The surface covered by the binder, a nanobody, was a loop and its neighbouring helices on 5-methylcytosine-specific restriction enzyme B from Bacillota, whose sequence here may represent a single domain. Every structure and every effect on binding below was predicted by computer, and none was measured.

Target sequence: MTLTKEFDVWLVSSRNKRYGNTLSASSAYKYSRAINTISEDMIKIGLLERSLYTINSLHDLERGIERIKENEFFISKNSTGHNMYSVALEHYLNFLRDRGYN

Starting nanobody, numbered sequentially along the chain: DVQLVESGGGLVQPGGSLRLSCAASGRPVSEAAMGWFRQAPGKAREFVVAILLSGRTKDAVSLEGRFTISRDNAKNTVYLQINSLRPEDTAVYYCASQDPSALLVPLGVKDYAYWGQGTLVTVSS

The predicted pose of the binder on its target:
Amino acid sequence: MTLTKEFDVWLVSSRNKRYGNTLSASSAYKYSRAINTISEDMIKIGLLERSLYTINSLHDLERGIERIKENEFFISKNSTGHNMYSVALEHYLNFLRDRGYN
Amino acid sequence: DVQLVESGGGLVQPGGSLRLSCAASGRPVSEAAMGWFRQAPGKAREFVVAILLSGRTKDAVSLEGRFTISRDNAKNTVYLQINSLRPEDTAVYYCASQDPSALLVPLGVKDYAYWGQGTLVTVSS
Repeated sequence: MTLTKEFDVWLVSSRNKRYGNTLSASSAYKYSRAINTISEDMIKIGLLERSLYTINSLHDLERGIERIKENEFFISKNSTGHNMYSVALEHYLNFLRDRGYN
Repeated sequence: DVQLVESGGGLVQPGGSLRLSCAASGRPVSEAAMGWFRQAPGKAREFVVAILLSGRTKDAVSLEGRFTISRDNAKNTVYLQINSLRPEDTAVYYCASQDPSALLVPLGVKDYAYWGQGTLVTVSS
């Protein structure tokens, strides 16, 4: 099972209850897909070397997210998307924390 | 363990050119971004140029394109070509490698995990 599919399953599962309410399948898909969109955007503009789904370290992800949130392209897209992208990043952090990444 | 050894430093005249080498062992140079930094006496270590996983390069704008990085995967070596040398280019030059798992394009000292010992370049008339 790919990390993307694991995240999808986690978003709708009982383990997600520790970090918020259970999400619908459509909302879960939206957030898991948003991580790909963010990754593609940030690779194209030269902020990331690789997809956020290829991470080995929560520390690297936290540093990456800090840099992404400061980026003007991301800020604009996130605002237009009513914070969907920043919420997706928060869920992804919580998912990896639940999986024991450090 | 990754080890990086720089060589090719020395005394050169202004306007000259120099090629530094960074021989790597323990990991292919193609598996992570590689970069060159320099540290002049009394100054902080500063970014010079990097070659990314994609093969794209990033250089410090202030250096006006005089510094070119290249990578020879067969020799497991990274090079720094320095052209139109100036006295202010006098510094210890360091080769560095990013961790292969890192997410960010590495433009700062803290973005690199492995460092060589450095090689001194002195530019004087």

In the starting model, the binder's CDR3 lay along the target loop from Gly46 to Arg50, with Leu104 and Asp111 reaching Arg63 on a target helix. From CDR2, the binder's Leu53 met the target's Glu49.

## Variant 1: Gln98Arg

The Gln98Arg variant was predicted to perform worse against the target than the starting design. Gln98, in CDR3, had only grazed the target's Glu49. Arginine could in principle pair with that acid, but no reliable pose emerged, and so faint an original contact did not explain the loss.

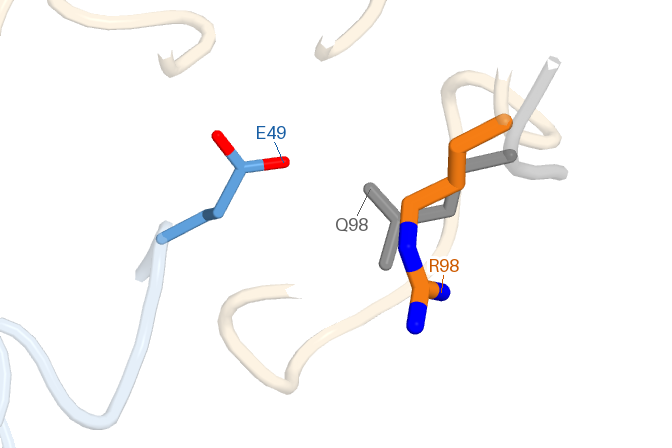
Gln98Arg beside the target's Glu49, with the old side chain in gray, the new one in orange and target residues in blue. The close-ups each come from a single predicted structure, whose polar contacts are dashed; the discussion ignores those that don't recur across predictions.

## Variant 2: Leu53Gln

The model estimated that Leu53Gln diminished binding. Leu53 had packed against the target's Glu49 and hydrogen-bonded to it through the backbone. With glutamine the binder could not be placed confidently, suggesting that a polar amide was a poor substitute for leucine's nonpolar surface.

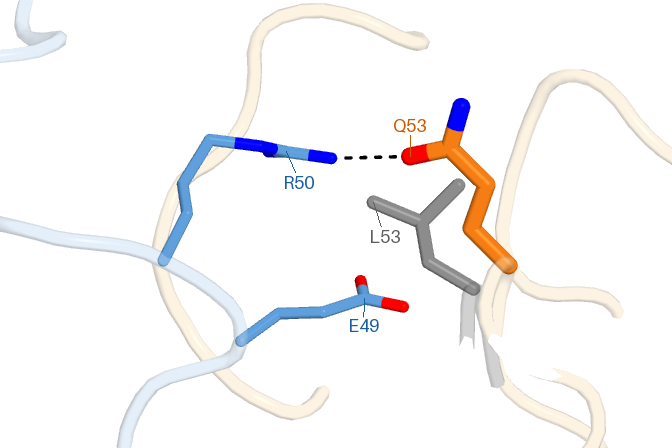
Leu53Gln with the target's Glu49 and Arg50.

## Variant 3: Ser101Gly/Leu103Tyr

Ser101Gly/Leu103Tyr looked like a step backward in the prediction. In CDR3, Ser101 had rested on the target's Asn56, while Leu103 nestled among target residues Arg50, Leu52, Ile55, Asp60 and Leu61. The variant's pose was uncertain. Tyrosine may have crowded that pocket, or glycine may have loosened the loop.

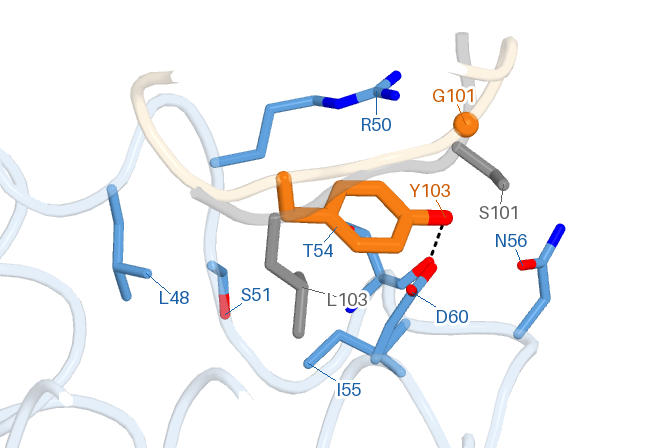
Ser101Gly/Leu103Tyr with target residues including Leu48, Arg50, Ile55 and Asn56.

## Variant 4: Ser101Asn

Grafting Ser101Asn onto the starting design left its predicted grip about the same. Asparagine kept serine's packing against the target's Asn56 and added a hydrogen bond, while the binder's Leu52 and Pro106 settled against the target's Glu49. The new bond may merely have replaced one to water. The starting design remained the current lead.

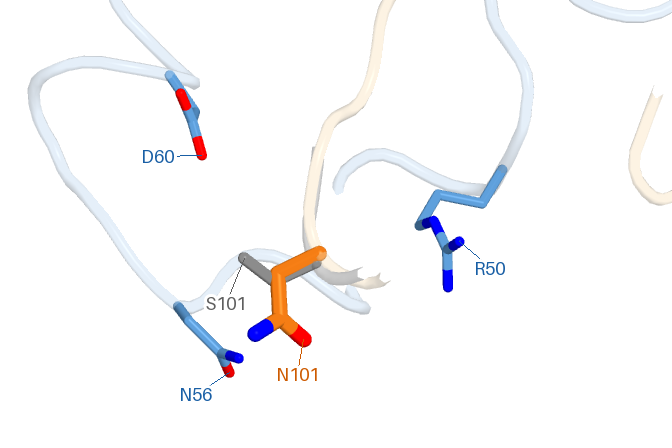
Ser101Asn with the target's Arg50, Asn56 and Asp60.

## Variant 5: Lys58Val/Pro106Glu

The Lys58Val/Pro106Glu variant performed far better than the current lead in the model. Position 58, in CDR2, made no lasting target contact as either residue. In CDR3, Pro106 had only brushed the target's Glu49, whereas Glu106 formed salt bridges with the target's Arg63 and Arg67.

The binder's Asp111 gave up its own bridge to Arg63. Its Leu103 gained packing on target Leu48, while its Ser101 and Leu104 lost packing on target Asn56 and Leu47, respectively. An acid between two arginines was a plausible source of the gain, but neither swap was tested alone. Both were carried forward in the new lead.

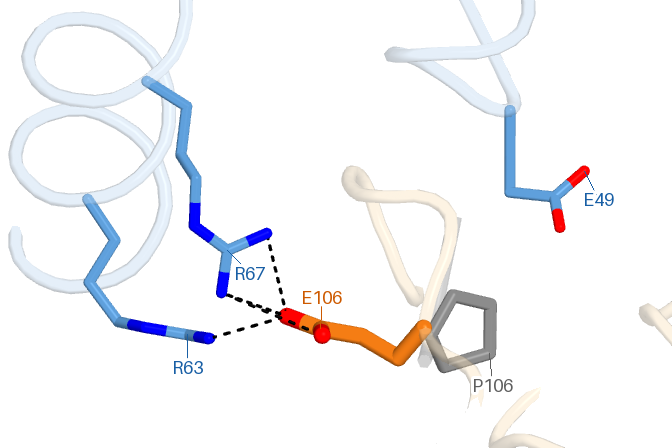
Pro106Glu with the target's Glu49, Arg63 and Arg67.

## Variant 6: Leu53Gly

Leu53Gly was estimated to diminish binding sharply, and it gave no dependable pose. Glycine removed the side chain that had lain against the target's Glu49. Its flexibility may also have unsettled the CDR2 backbone that hydrogen-bonded to that residue.

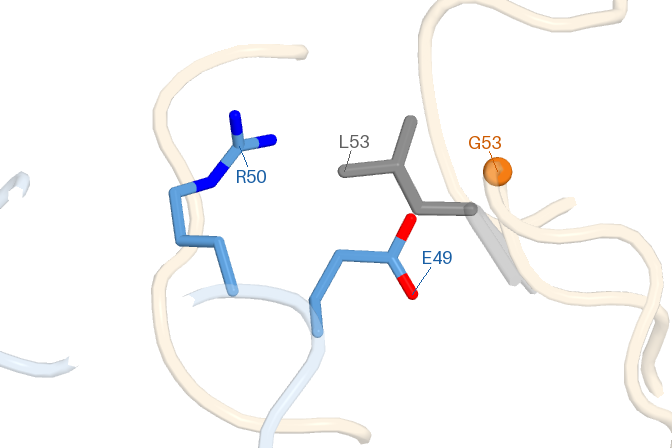
Leu53Gly with the target's Glu49 and Arg50.

## Variant 7: Leu53Glu/Ser101Tyr

As modelled, Leu53Glu/Ser101Tyr was a step down from the current lead. Glu53 kept the backbone bond to the target's Glu49 and formed a salt bridge with target Arg50, but traded leucine's packing for a like charge beside Glu49. Tyr101, like serine, only skimmed the target's Arg50 and Asn56.

The binder's Leu104 regained target Leu47, but its Pro100 lost a backbone hydrogen bond to Arg50. Repulsion may have offset the new bridge, though the two swaps could not be separated.

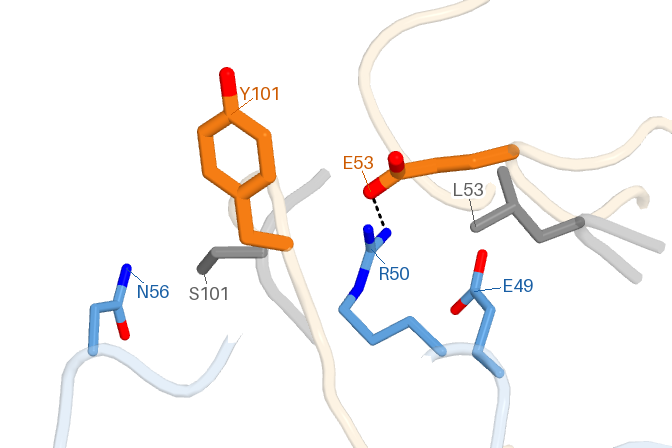
Leu53Glu/Ser101Tyr with the target's Glu49, Arg50 and Asn56.

## Variant 8: Glu31Asn/Leu52Asp

Adding Glu31Asn/Leu52Asp to the current lead greatly loosened its predicted grip. Glu31 in CDR1 had lightly touched the target's Arg50, and Leu52 in CDR2 had lightly touched the target's Glu49. The variant found no convincing placement. Removing an acid near an arginine and adding one near a glutamate could each have contributed.

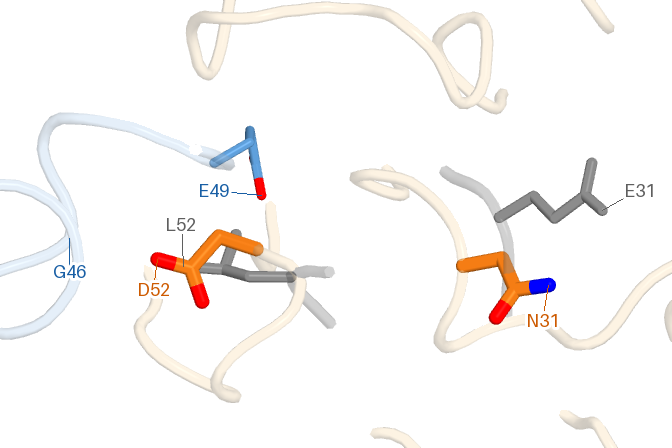
Glu31Asn/Leu52Asp with the target's Gly46 and Glu49.

## Variant 9: Leu52Met

The Leu52Met variant was computed to perform worse than the current lead. Methionine packed against the target's Glu49, which leucine had scarcely reached, so the contacts did not account for the decline. Leucine's branched shape may have supported the binder's own loops better.

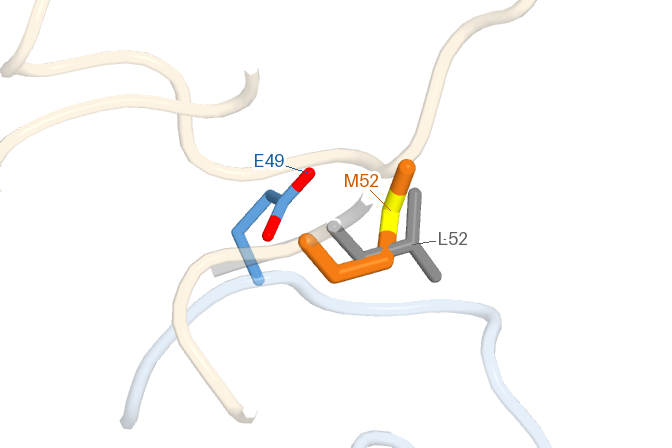
Leu52Met with the target's Glu49.

## Variant 10: Leu52Asn

The model estimated that Leu52Asn weakened binding. In place of leucine's faint contact, asparagine hydrogen-bonded to the target backbone at Ile43 and Leu48. The binder's Ala33 and Val105 also gained backbone bonds, to target Glu49 and Arg67 respectively.

However, the binder's Leu104 lost packing on Arg67, its Val105 lost packing on Leu48, and its Lys110 approached the like-charged target Arg63. The extra hydrogen bonds apparently did not pay for these shifts.

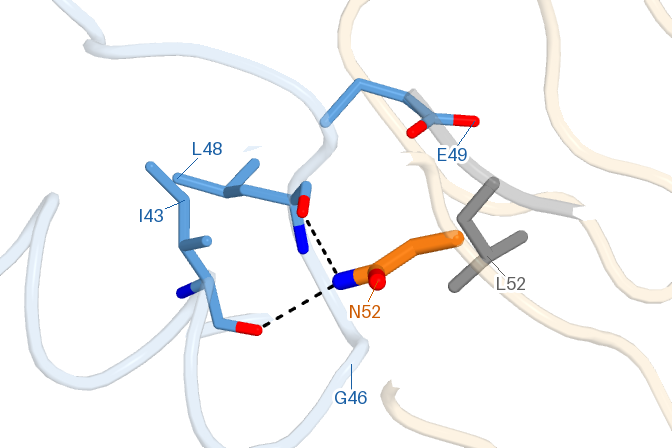
Leu52Asn with the target's Ile43, Gly46, Leu48 and Glu49.

## Variant 11: Glu106Tyr

Glu106Tyr looked like a large step backward in the model. Uncharged tyrosine could not reproduce glutamate's salt bridges to the target's Arg63 and Arg67, and the pose became unreliable. This supported a need for negative charge here, although the ring's bulk may also have mattered.

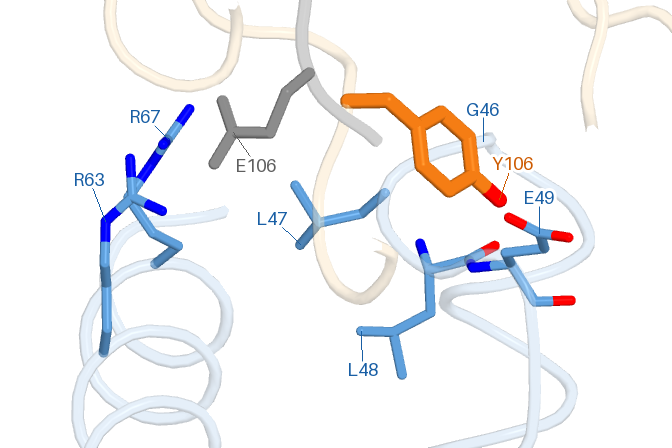
Glu106Tyr with the target's Gly46 to Glu49, Arg63 and Arg67.

## Variant 12: Gln98Ile

Introducing Gln98Ile loosened the current lead's predicted grip. Glutamine's glancing contact with the target's Glu49 disappeared, and isoleucine made no persistent contact of its own. So small a change at the interface left the result unexplained.

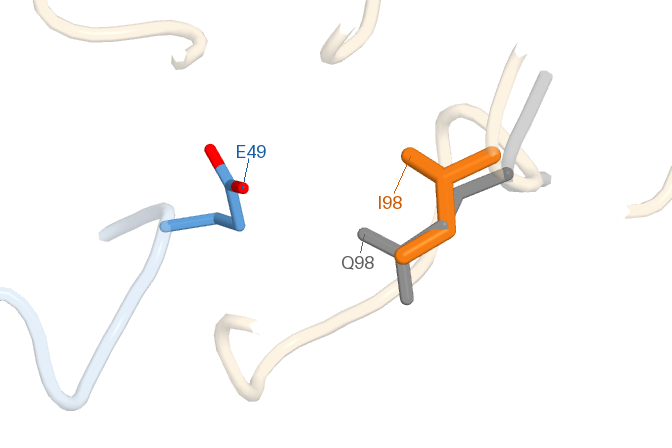
Gln98Ile with the target's Glu49.

## Variant 13: Val105Gln

The Val105Gln variant was predicted to perform far worse than the current lead. Val105, in CDR3, had fitted against the target loop from Gly46 to Glu49, pairing backbones with Leu47. Glutamine yielded no trustworthy pose, probably because a longer, polar side chain could not sit so closely.

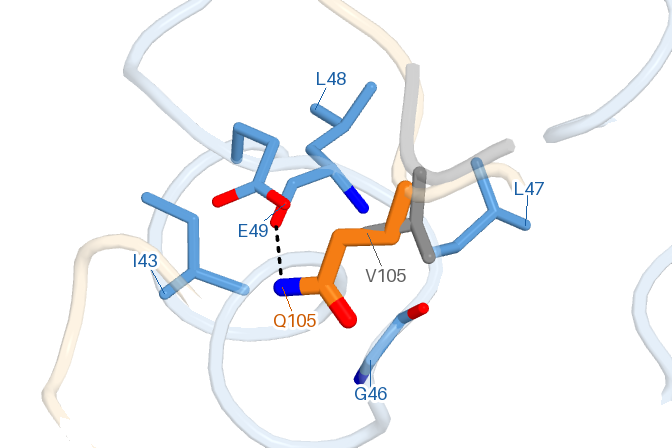
Val105Gln with the target's Ile43 and Gly46 to Glu49.

## Variant 14: Leu104Ala

Leu104Ala was estimated to reduce binding severely. Leu104 had lain on the target helix across Arg63, Gly64 and Arg67, where glycine's lack of a side chain leaves room for a large neighbour. Alanine was probably too short to fill that space, and the binder's position became uncertain.

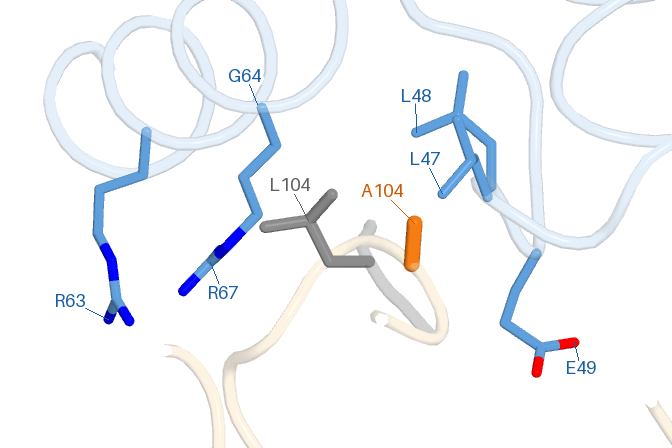
Leu104Ala with target residues including Arg63, Gly64 and Arg67.

## Variant 15: Leu103Val/Glu106Phe

Leu103Val/Glu106Phe came out as a major setback in the prediction. Leu103 had packed among the target's Leu48, Arg50, Leu52 and Ile55, and Glu106 had bridged the two helix arginines. The variant lacked a credible pose. Valine may have underfilled the pocket, but an aromatic ring at 106 had already fared badly alone, so valine's share was unknown.

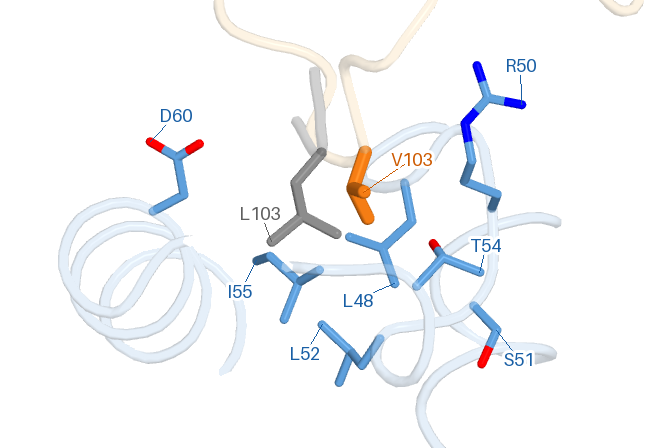
Leu103Val with target residues including Leu48, Arg50, Leu52 and Ile55.

## Variant 16: Leu104Ser

Placing Leu104Ser on the current lead greatly loosened its modelled grip, and no firm pose was found. Like alanine, serine lacked leucine's reach over the target's Arg63, Gly64 and Arg67. Together, the two swaps suggested a need for nonpolar bulk that a hydroxyl could not meet.

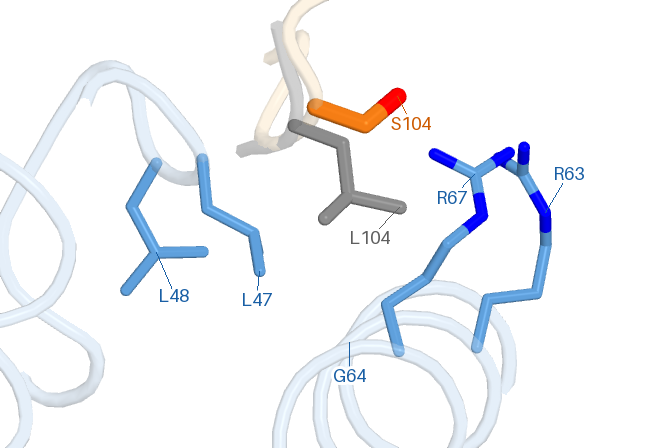
Leu104Ser, laid onto the earlier design's pose, with target residues including Arg63, Gly64 and Arg67.

## Variant 17: Leu53Thr

The Leu53Thr variant fell short of the current lead in predicted binding. Threonine kept both the backbone bond and the packing with the target's Glu49, and added another hydrogen bond to it. Meanwhile, the binder's Lys110 moved close to the target's Arg63. That repulsion, or the smaller nonpolar surface, may have outweighed the added bond.

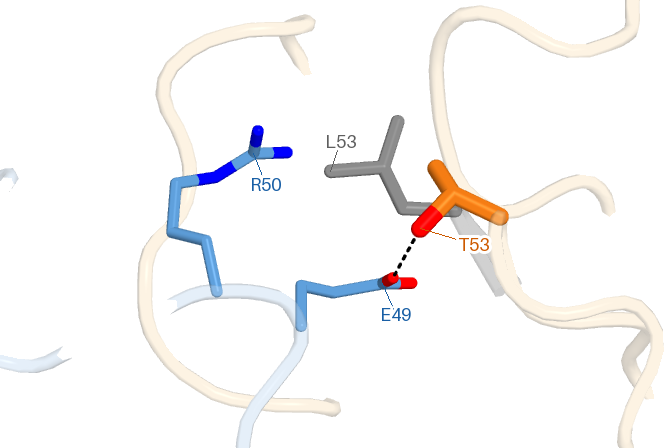
Leu53Thr with the target's Glu49 and Arg50.

## Variant 18: Gln98Arg

The model estimated that Gln98Arg, now made alongside Val58 and Glu106, boosted binding greatly. Glutamine had grazed the target's Glu49 and arginine held no stable target contact, so direct interactions did not explain the gain. The same swap had hurt the starting design, which suggested an indirect effect, perhaps on CDR3's shape, that depended on the intervening swaps. This variant became the current lead.

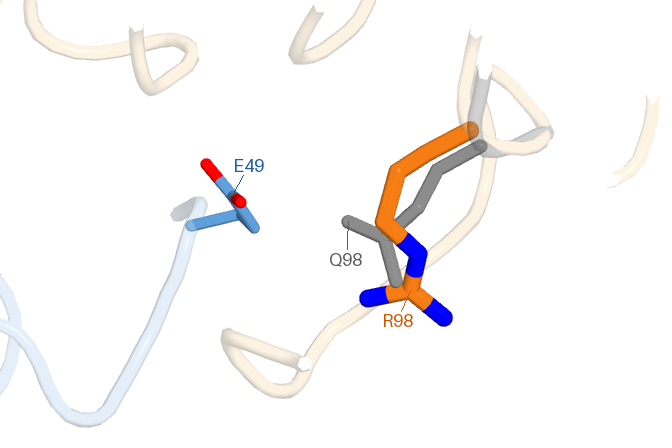
Gln98Arg with the target's Glu49.

## Variant 19: Ser101Gly/Leu104Phe

Ser101Gly/Leu104Phe looked like a step backward in the model. Gly101 replaced serine's fleeting contacts with a backbone hydrogen bond to the target's Asn56. Phe104 stayed on target Gly64 but left Arg63 and Arg67 for Leu48, Leu61 and Ile68.

The binder's Val105 gained a backbone bond to Arg67, but its Leu103 lost packing on Leu48 and its Glu106 lost the bridge to Arg63. The ring may have displaced its neighbours, though glycine could also have altered the loop.

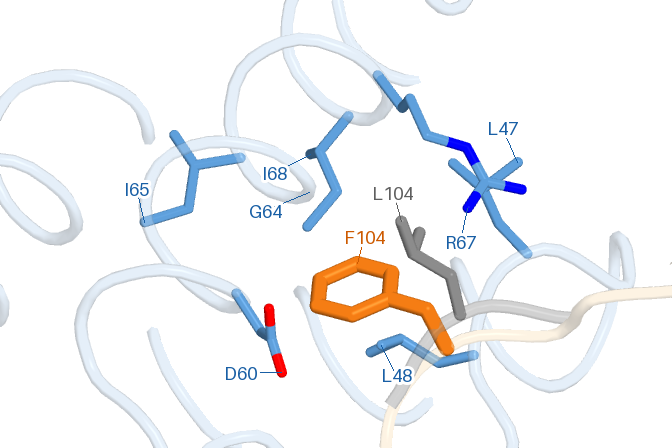
Leu104Phe with target residues including Leu48, Gly64, Arg67 and Ile68.

## The final design

The best design overall was variant 18, carrying Lys58Val/Gln98Arg/Pro106Glu. It was predicted to bind far better than the starting nanobody, with a confidently modelled interface.

Final sequence: DVQLVESGGGLVQPGGSLRLSCAASGRPVSEAAMGWFRQAPGKAREFVVAILLSGRTVDAVSLEGRFTISRDNAKNTVYLQINSLRPEDTAVYYCASRDPSALLVELGVKDYAYWGQGTLVTVSS

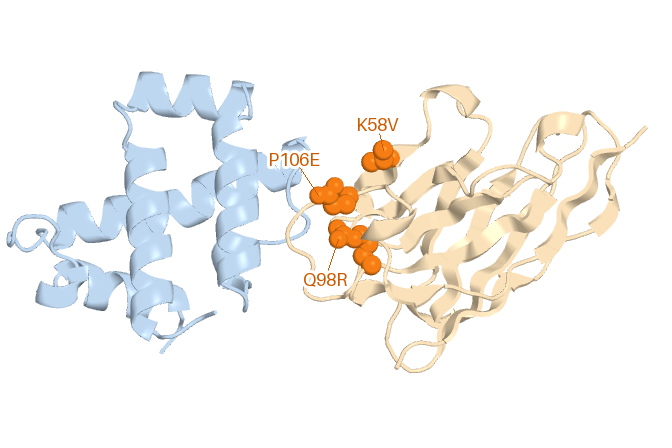
The whole final complex, with the target in pale blue, the binder in pale orange and side chains that differ from the start as orange spheres.

## What the predictions favored

The predictions favored a CDR3 whose backbone hydrogen-bonded along the target loop, with binder positions 100 and 102 meeting Arg50, 103 meeting Glu49 and 105 meeting Leu47. Four consecutive binder side chains carried the core. Leucine suited the largely hydrophobic pocket at 103, although alternatives were tried only in double swaps. Position 104 favored leucine's bulk over the target's Gly64, 105 a compact nonpolar valine, and 106 an acid facing the target's Arg63 and Arg67.

In CDR2, leucines at 52 and 53, both packed against the target's Glu49 in the final model, outperformed every replacement tried, and the binder's Arg56 bonded to the backbone of target Lys44. Arg98 was favored only with Val58 and Glu106 present, while position 101 tolerated asparagine without gain.

The predictions argued against small residues at 104, glutamine at 105, aromatic rings at 106 and, more tentatively, new acids beside the target's Glu49. They also gave no reason to trade established packing or salt bridges for extra hydrogen bonds.